# Shaping an antibody Fv against a sulfur carrier subunit

A lysine projects from a short helix, next to an arginine, on the molybdopterin synthase sulfur carrier subunit from unclassified Alphaproteobacteria. Our starting antibody Fv surrounds this positive patch with acidic side chains.

Target: MNITIQFYGAFRKLGSSQRITCESPSSIAQIKSVLSSILGEGHKALIKDSVMANDTDILPNDYILMKDCTLSILPPVCGG

Starting Fv: VH: EVQLEQSGAELMKPGASVKISCKATGYDEDVVVSEWIKQRPGHSLEWIGEIDLVEGFTYYNEKVKGKVTFTADASSNTAYMQLSSLTSEDSAVYYCARHNNKQGYWGQGTTLTVSS VL: DIELTQSPATLSVTPGDSVSLSCRASQSVGDLLHWYQQKSHESPRLLIKYASTLMSGIPSRFSGSGSGTDFTLSINSVETEDFGVYFCQQDTLYSSTFGGGTKLDIK

Every structure and binding outcome here comes from computation, not experiment. Fv residues are marked VH or VL and numbered sequentially along each chain; unmarked residues are the target's. Each variant is compared with the baseline, the best design so far, which changes only where stated.

## 1. VH V33->I and VL L93->N

VH V33 rests against the basic pair, R12 and K13, while VL L93 nestles among A10, F11, K13, L14 and H43. What happens when the first grows and the second turns polar?

Prediction: The variant ranks far lower, with no reliable bound arrangement. Crowding or lost hydrophobic contact could be responsible, but the mutations cannot be separated.

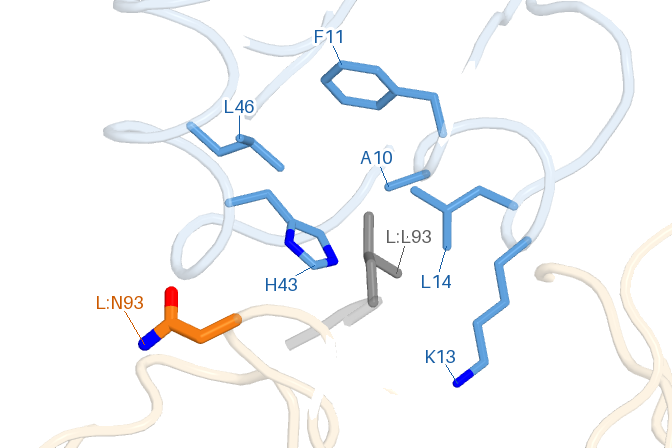
VL L93->N near A10, F11, K13, L14 and H43, overlaid on the earlier pose, with the old side chain gray, the new orange and the target blue. Dashes in these pictures mark polar contacts in a single prediction; a bond that most other predictions lack is treated as absent in the text.

## 2. VH V33->E

With R12 and K13 as its neighbors, does VH V33 do better as an acid?

Prediction: Predicted affinity is far lower, and the complex is again uncertain. A longer, charged side chain may not fit among the acids already surrounding this pair.

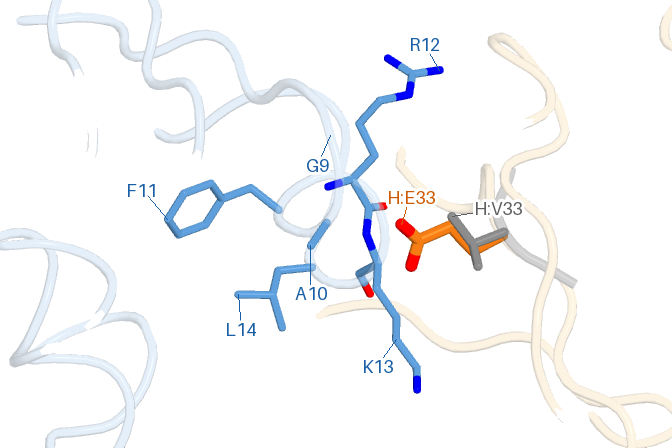
VH V33->E near R12 and K13, overlaid on the earlier pose.

## 3. VL D31->S

VL D31 lies against G40 and E41 and hydrogen-bonds to the E41 and G42 backbone. Can serine stand in?

Prediction: The variant is expected to be a weaker binder. Serine only grazes G42, and VL L93 loses F11. Aspartate probably caps the start of this helix by accepting bonds from exposed backbone NH groups.

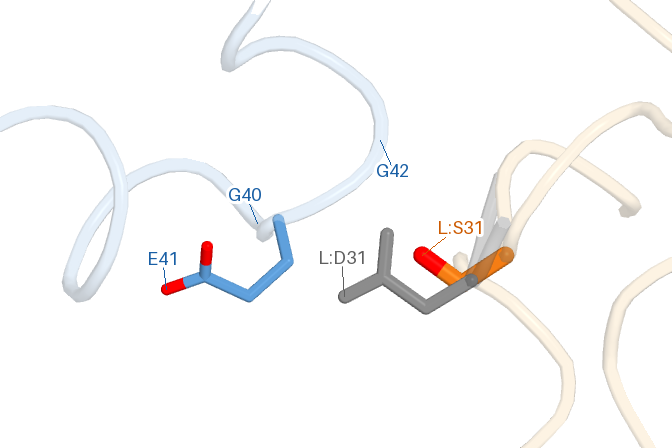
VL D31->S beside G40, E41 and G42.

## 4. VL Y50->Q

VL Y50 covers L39 and G40 and hydrogen-bonds to the L39 backbone. How does glutamine compare?

Prediction: It ranks about the same. The packing disappears but the hydrogen bond survives, suggesting the ring is dispensable.

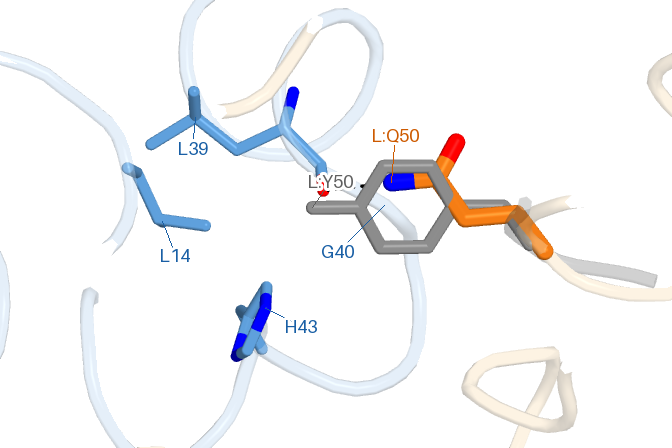
VL Y50->Q beside L39 and G40.

## 5. VL T92->D

VL T92, in CDR-L3, has no lasting contact with the target. Does a charge here matter?

Prediction: Predicted affinity is higher, and this becomes the baseline. Aspartate makes no lasting contact either, so any explanation is indirect, perhaps loop shape or attraction to the basic patch.

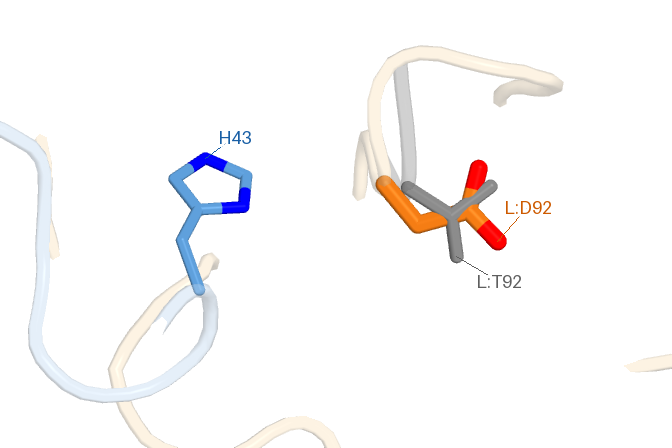
VL T92->D near H43.

## 6. VH E35->N

VH E35 presses against K13 and forms a salt bridge with it. What does a neutral amide do there?

Prediction: The variant is predicted to bind more weakly. Asparagine hydrogen-bonds to K13, VH N100 gains L14, and VL L93 loses F11. The enclosed lysine seems to prefer a charged partner.

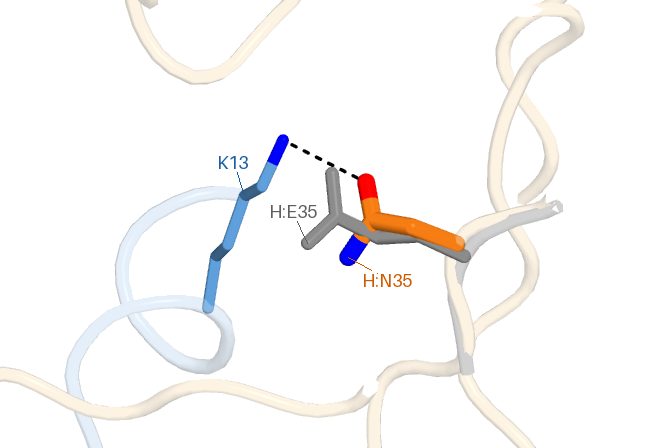
VH E35->N beside K13.

## 7. VH E55->I and VL D92->S

VH E55 leans on R12, while VL D92 stays clear of the target. What follows from removing both charges?

Prediction: The variant comes out far behind. Isoleucine merely brushes R12, serine has no lasting partner, and VH D30 loses G15. Reduced attraction to the basic patch is plausible, though neither mutation is isolated.

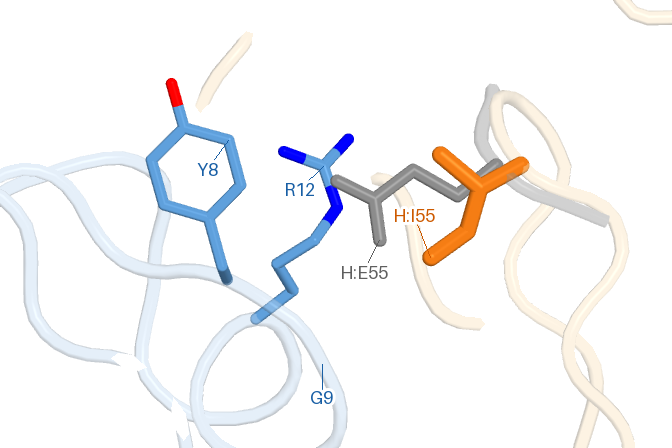
VH E55->I near Y8, G9 and R12.

## 8. VH N100->D and VL L93->I

VH N100 skims K13, L14 and G15; VL L93 occupies its pocket between A10 and H43. How do an added acid and a leucine isomer fare?

Prediction: The pair ranks far lower. Aspartate only grazes K13, and VH N101 loses its packing against L14. Isoleucine trades K13 and H43 for L46, so its different branching may contribute.

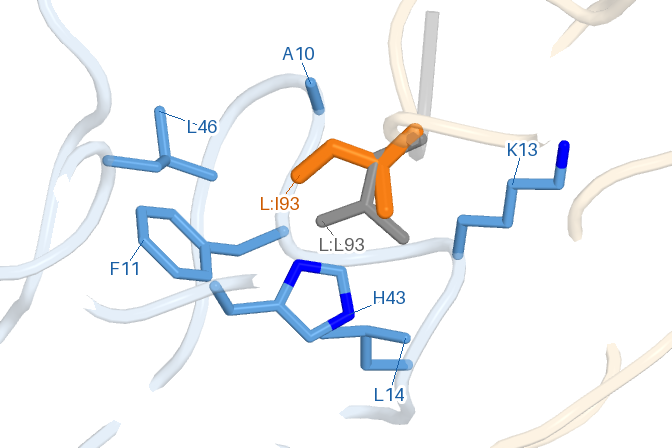
VL L93->I among A10, F11, K13, L14, H43 and L46.

## 9. VH F57->L and VL D92->T

VH F57 sits against G9, and VL D92 has no regular partner. What if the ring becomes leucine and threonine returns?

Prediction: Predicted affinity is lower. Leucine keeps G9, and threonine brushes H43. Undoing variant 5 could account for this, leaving leucine's effect unclear.

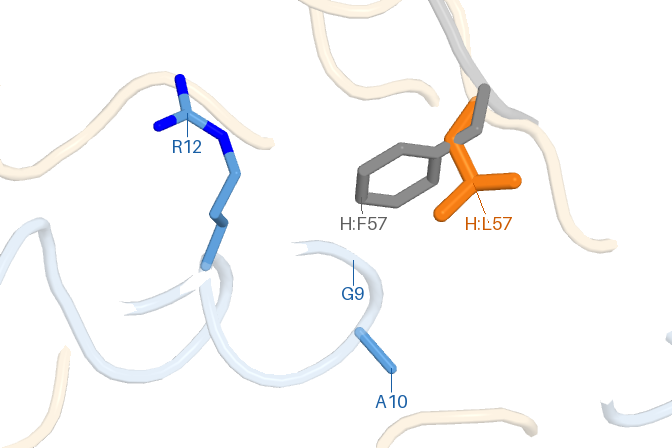
VH F57->L near G9, A10 and R12.

## 10. VH V32->P and VH F57->I

VH V32 only grazes R12, while VH F57 meets G9. What do proline and isoleucine bring?

Prediction: The variant is predicted to bind more tightly, and both mutations join the baseline. Proline settles against R12 and G15, although isoleucine scarcely reaches G9 and VH N101 loses its L14 packing. Proline may stiffen CDR-H1 usefully, but its share is untested.

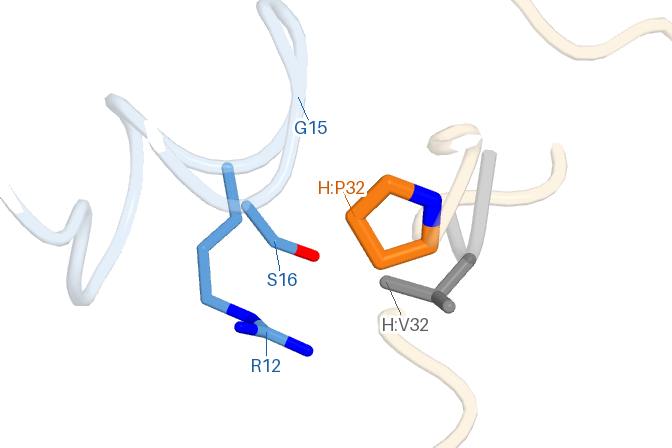
VH V32->P near R12, G15 and S16.

## 11. VL D31->E and VL Y50->F

VL D31 bonds to the E41 and G42 backbone, and VL Y50 to that of L39. What comes of lengthening the acid and removing the hydroxyl?

Prediction: The variant ranks lower. Those bonds vanish: glutamate just brushes G42, while phenylalanine contacts L39, G40 and H43. VL Y94 gains a bond to the P76 backbone, but VH E55 loses a salt bridge to R12. Lost polar anchoring is a likely cause, attributable to either mutation or both.

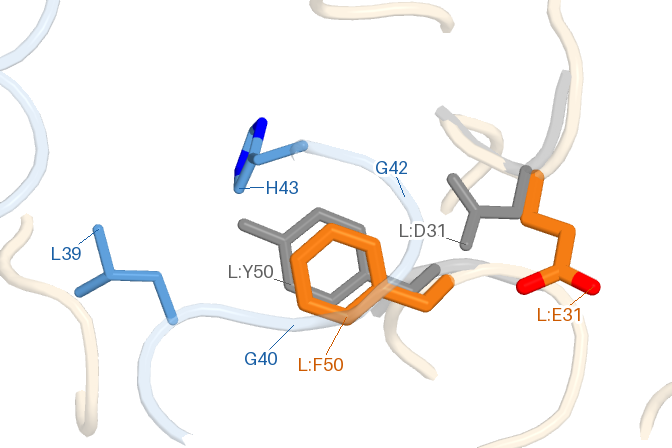
VL Y50->F and VL D31->E near L39, G40, G42 and H43, with the old binder overlaid on the new pose.

## 12. VH Y59->F

VH Y59 rests on A10. Does its hydroxyl matter?

Prediction: Predicted affinity is essentially unchanged. Phenylalanine keeps the contact, so the ring appears sufficient.

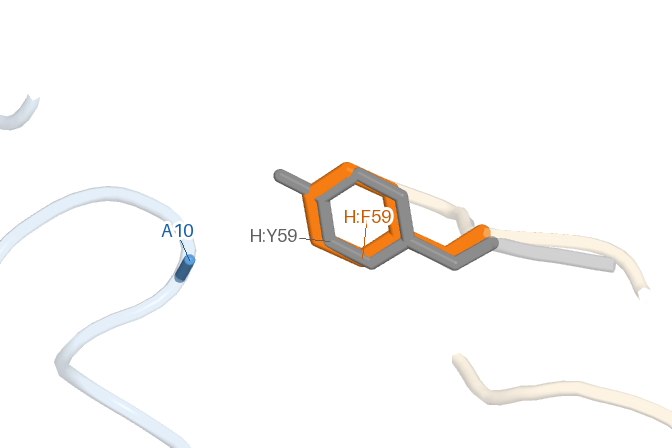
VH Y59->F beside A10.

## 13. VH V33->W

VH V33 still adjoins R12 and K13. How does a large aromatic ring fare there?

Prediction: It is expected to be a far weaker binder. Tryptophan keeps both neighbors, and VH N100 and VH N101 gain L14, but VL D31 and VL Y50 lose packing along L39 to E41. The bulk may tilt the Fv; every larger residue tried here appears in a much lower-ranked variant.

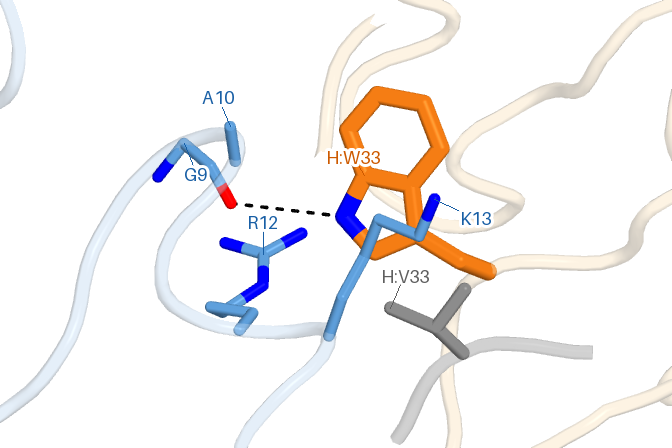
VH V33->W near R12 and K13.

## 14. VH V54->E and VL Y94->I

VH V54 skims R12, and VL Y94 contacts A10 and L46. What happens with an acid at the first and a smaller hydrophobe at the second?

Prediction: The variant comes out behind. Glutamate forms a salt bridge with R12 and VL Y50 gains H43, but isoleucine leaves L46 and hardly reaches A10. The lost aromatic contact may outweigh the bridge, though neither mutation is tested alone.

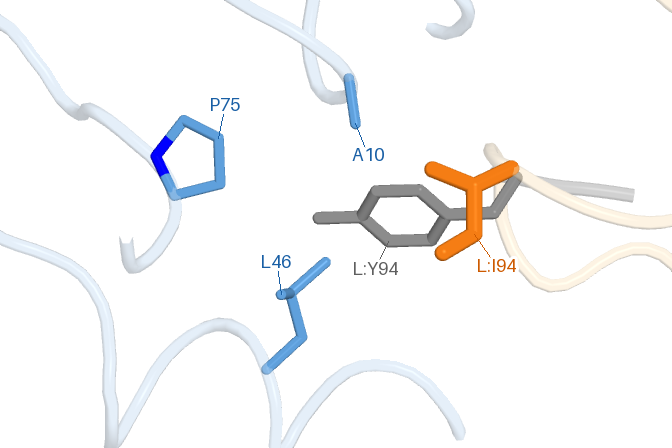
VL Y94->I near A10, L46 and P75.

## 15. VH K102->Y

VH K102, in CDR-H3, has no lasting target contact. What does tyrosine do in its place?

Prediction: The variant ranks higher and becomes the baseline. Tyrosine lies against Q18 and hydrogen-bonds to it, although VL Y94 loses L46. Reaching this strand probably helps, as may removing a positive charge.

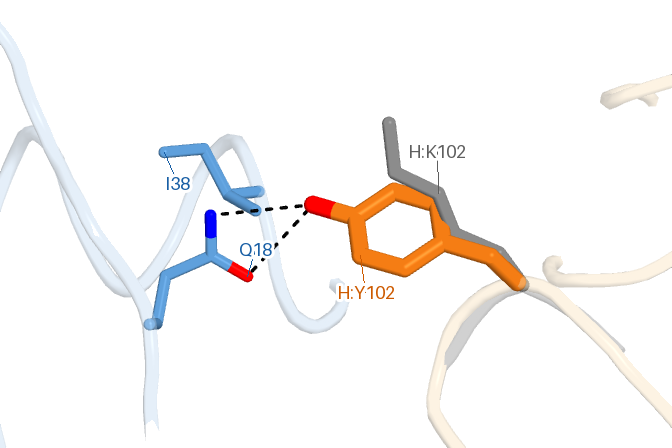
VH K102->Y near Q18 and I38.

## 16. VL L93->V

VL L93 contacts A10, F11, K13, L14 and H43. Does valine suit this pocket?

Prediction: Predicted affinity is lower. Valine misses F11, and VL D91 loses packing against K13. Together with the earlier variants, this suggests the pocket favors leucine's length and shape.

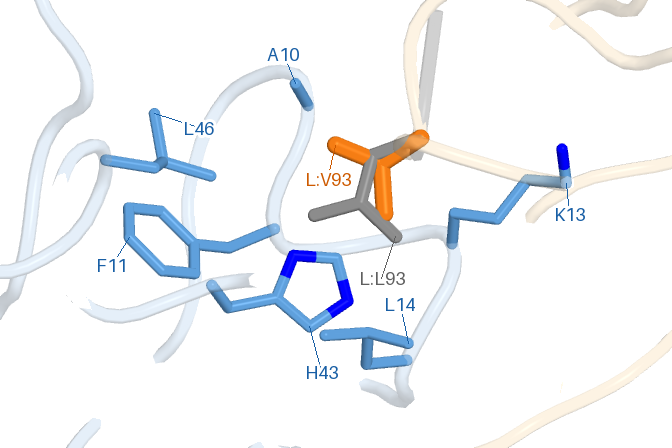
VL L93->V among A10, F11, K13, L14 and H43.

## 17. VL D31->K

VL D31 bonds to the backbone of the acidic E41 and of G42. What does reversing its charge do?

Prediction: The variant is predicted to bind more weakly. Lysine finds no lasting partner. VL Y50 gains a bond to H43 and VH N101 shifts its contacts, while VH Y102 loses its Q18 packing. Like the serine and glutamate results, this points to a short acceptor for the backbone.

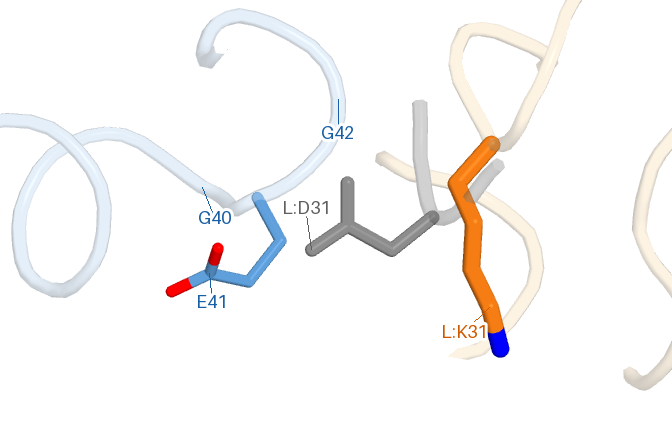
VL D31->K near G40, E41 and G42.

## What this target wants

The best design is variant 15, carrying VH V32->P, VH F57->I, VH K102->Y and VL T92->D. It ranks far higher than the start, with a confidently predicted interface.

Final Fv: VH: EVQLEQSGAELMKPGASVKISCKATGYDEDVPVSEWIKQRPGHSLEWIGEIDLVEGITYYNEKVKGKVTFTADASSNTAYMQLSSLTSEDSAVYYCARHNNYQGYWGQGTTLTVSS VL: DIELTQSPATLSVTPGDSVSLSCRASQSVGDLLHWYQQKSHESPRLLIKYASTLMSGIPSRFSGSGSGTDFTLSINSVETEDFGVYFCQQDDLYSSTFGGGTKLDIK

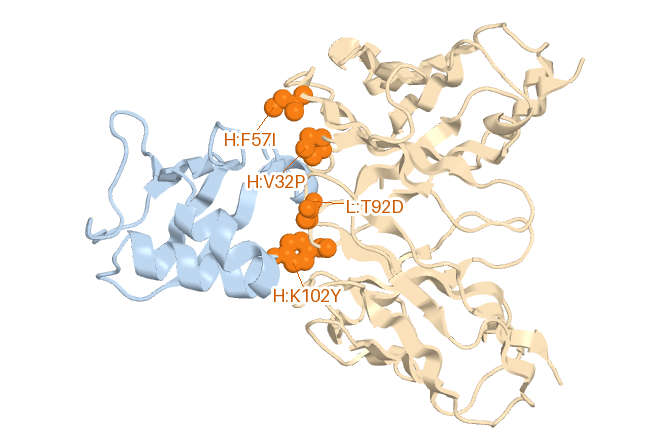
The final complex, with the target pale blue, the Fv pale orange and the changed side chains as orange spheres.

The predictions favor acids around the basic pair: VH E35, VH E50 and VL D91 for K13, and VH D52 and VH E55 for R12. They favor a small VH V33 against that pair, VL L93 in the pocket by F11 and L14, and VL D31 at the E41 and G42 backbone. At the edges, they favor VH Y102 reaching Q18, VL D92 for reasons the contacts leave open, and VH P32 together with VH I57. VL Y50 tolerates glutamine, and VH Y59 phenylalanine.

The predictions argue against bulk or charge at VH 33, neutralizing VH E35, shortening VL L93 and replacing VL D31. An added acid is no guarantee of higher predicted affinity, even beside a basic patch.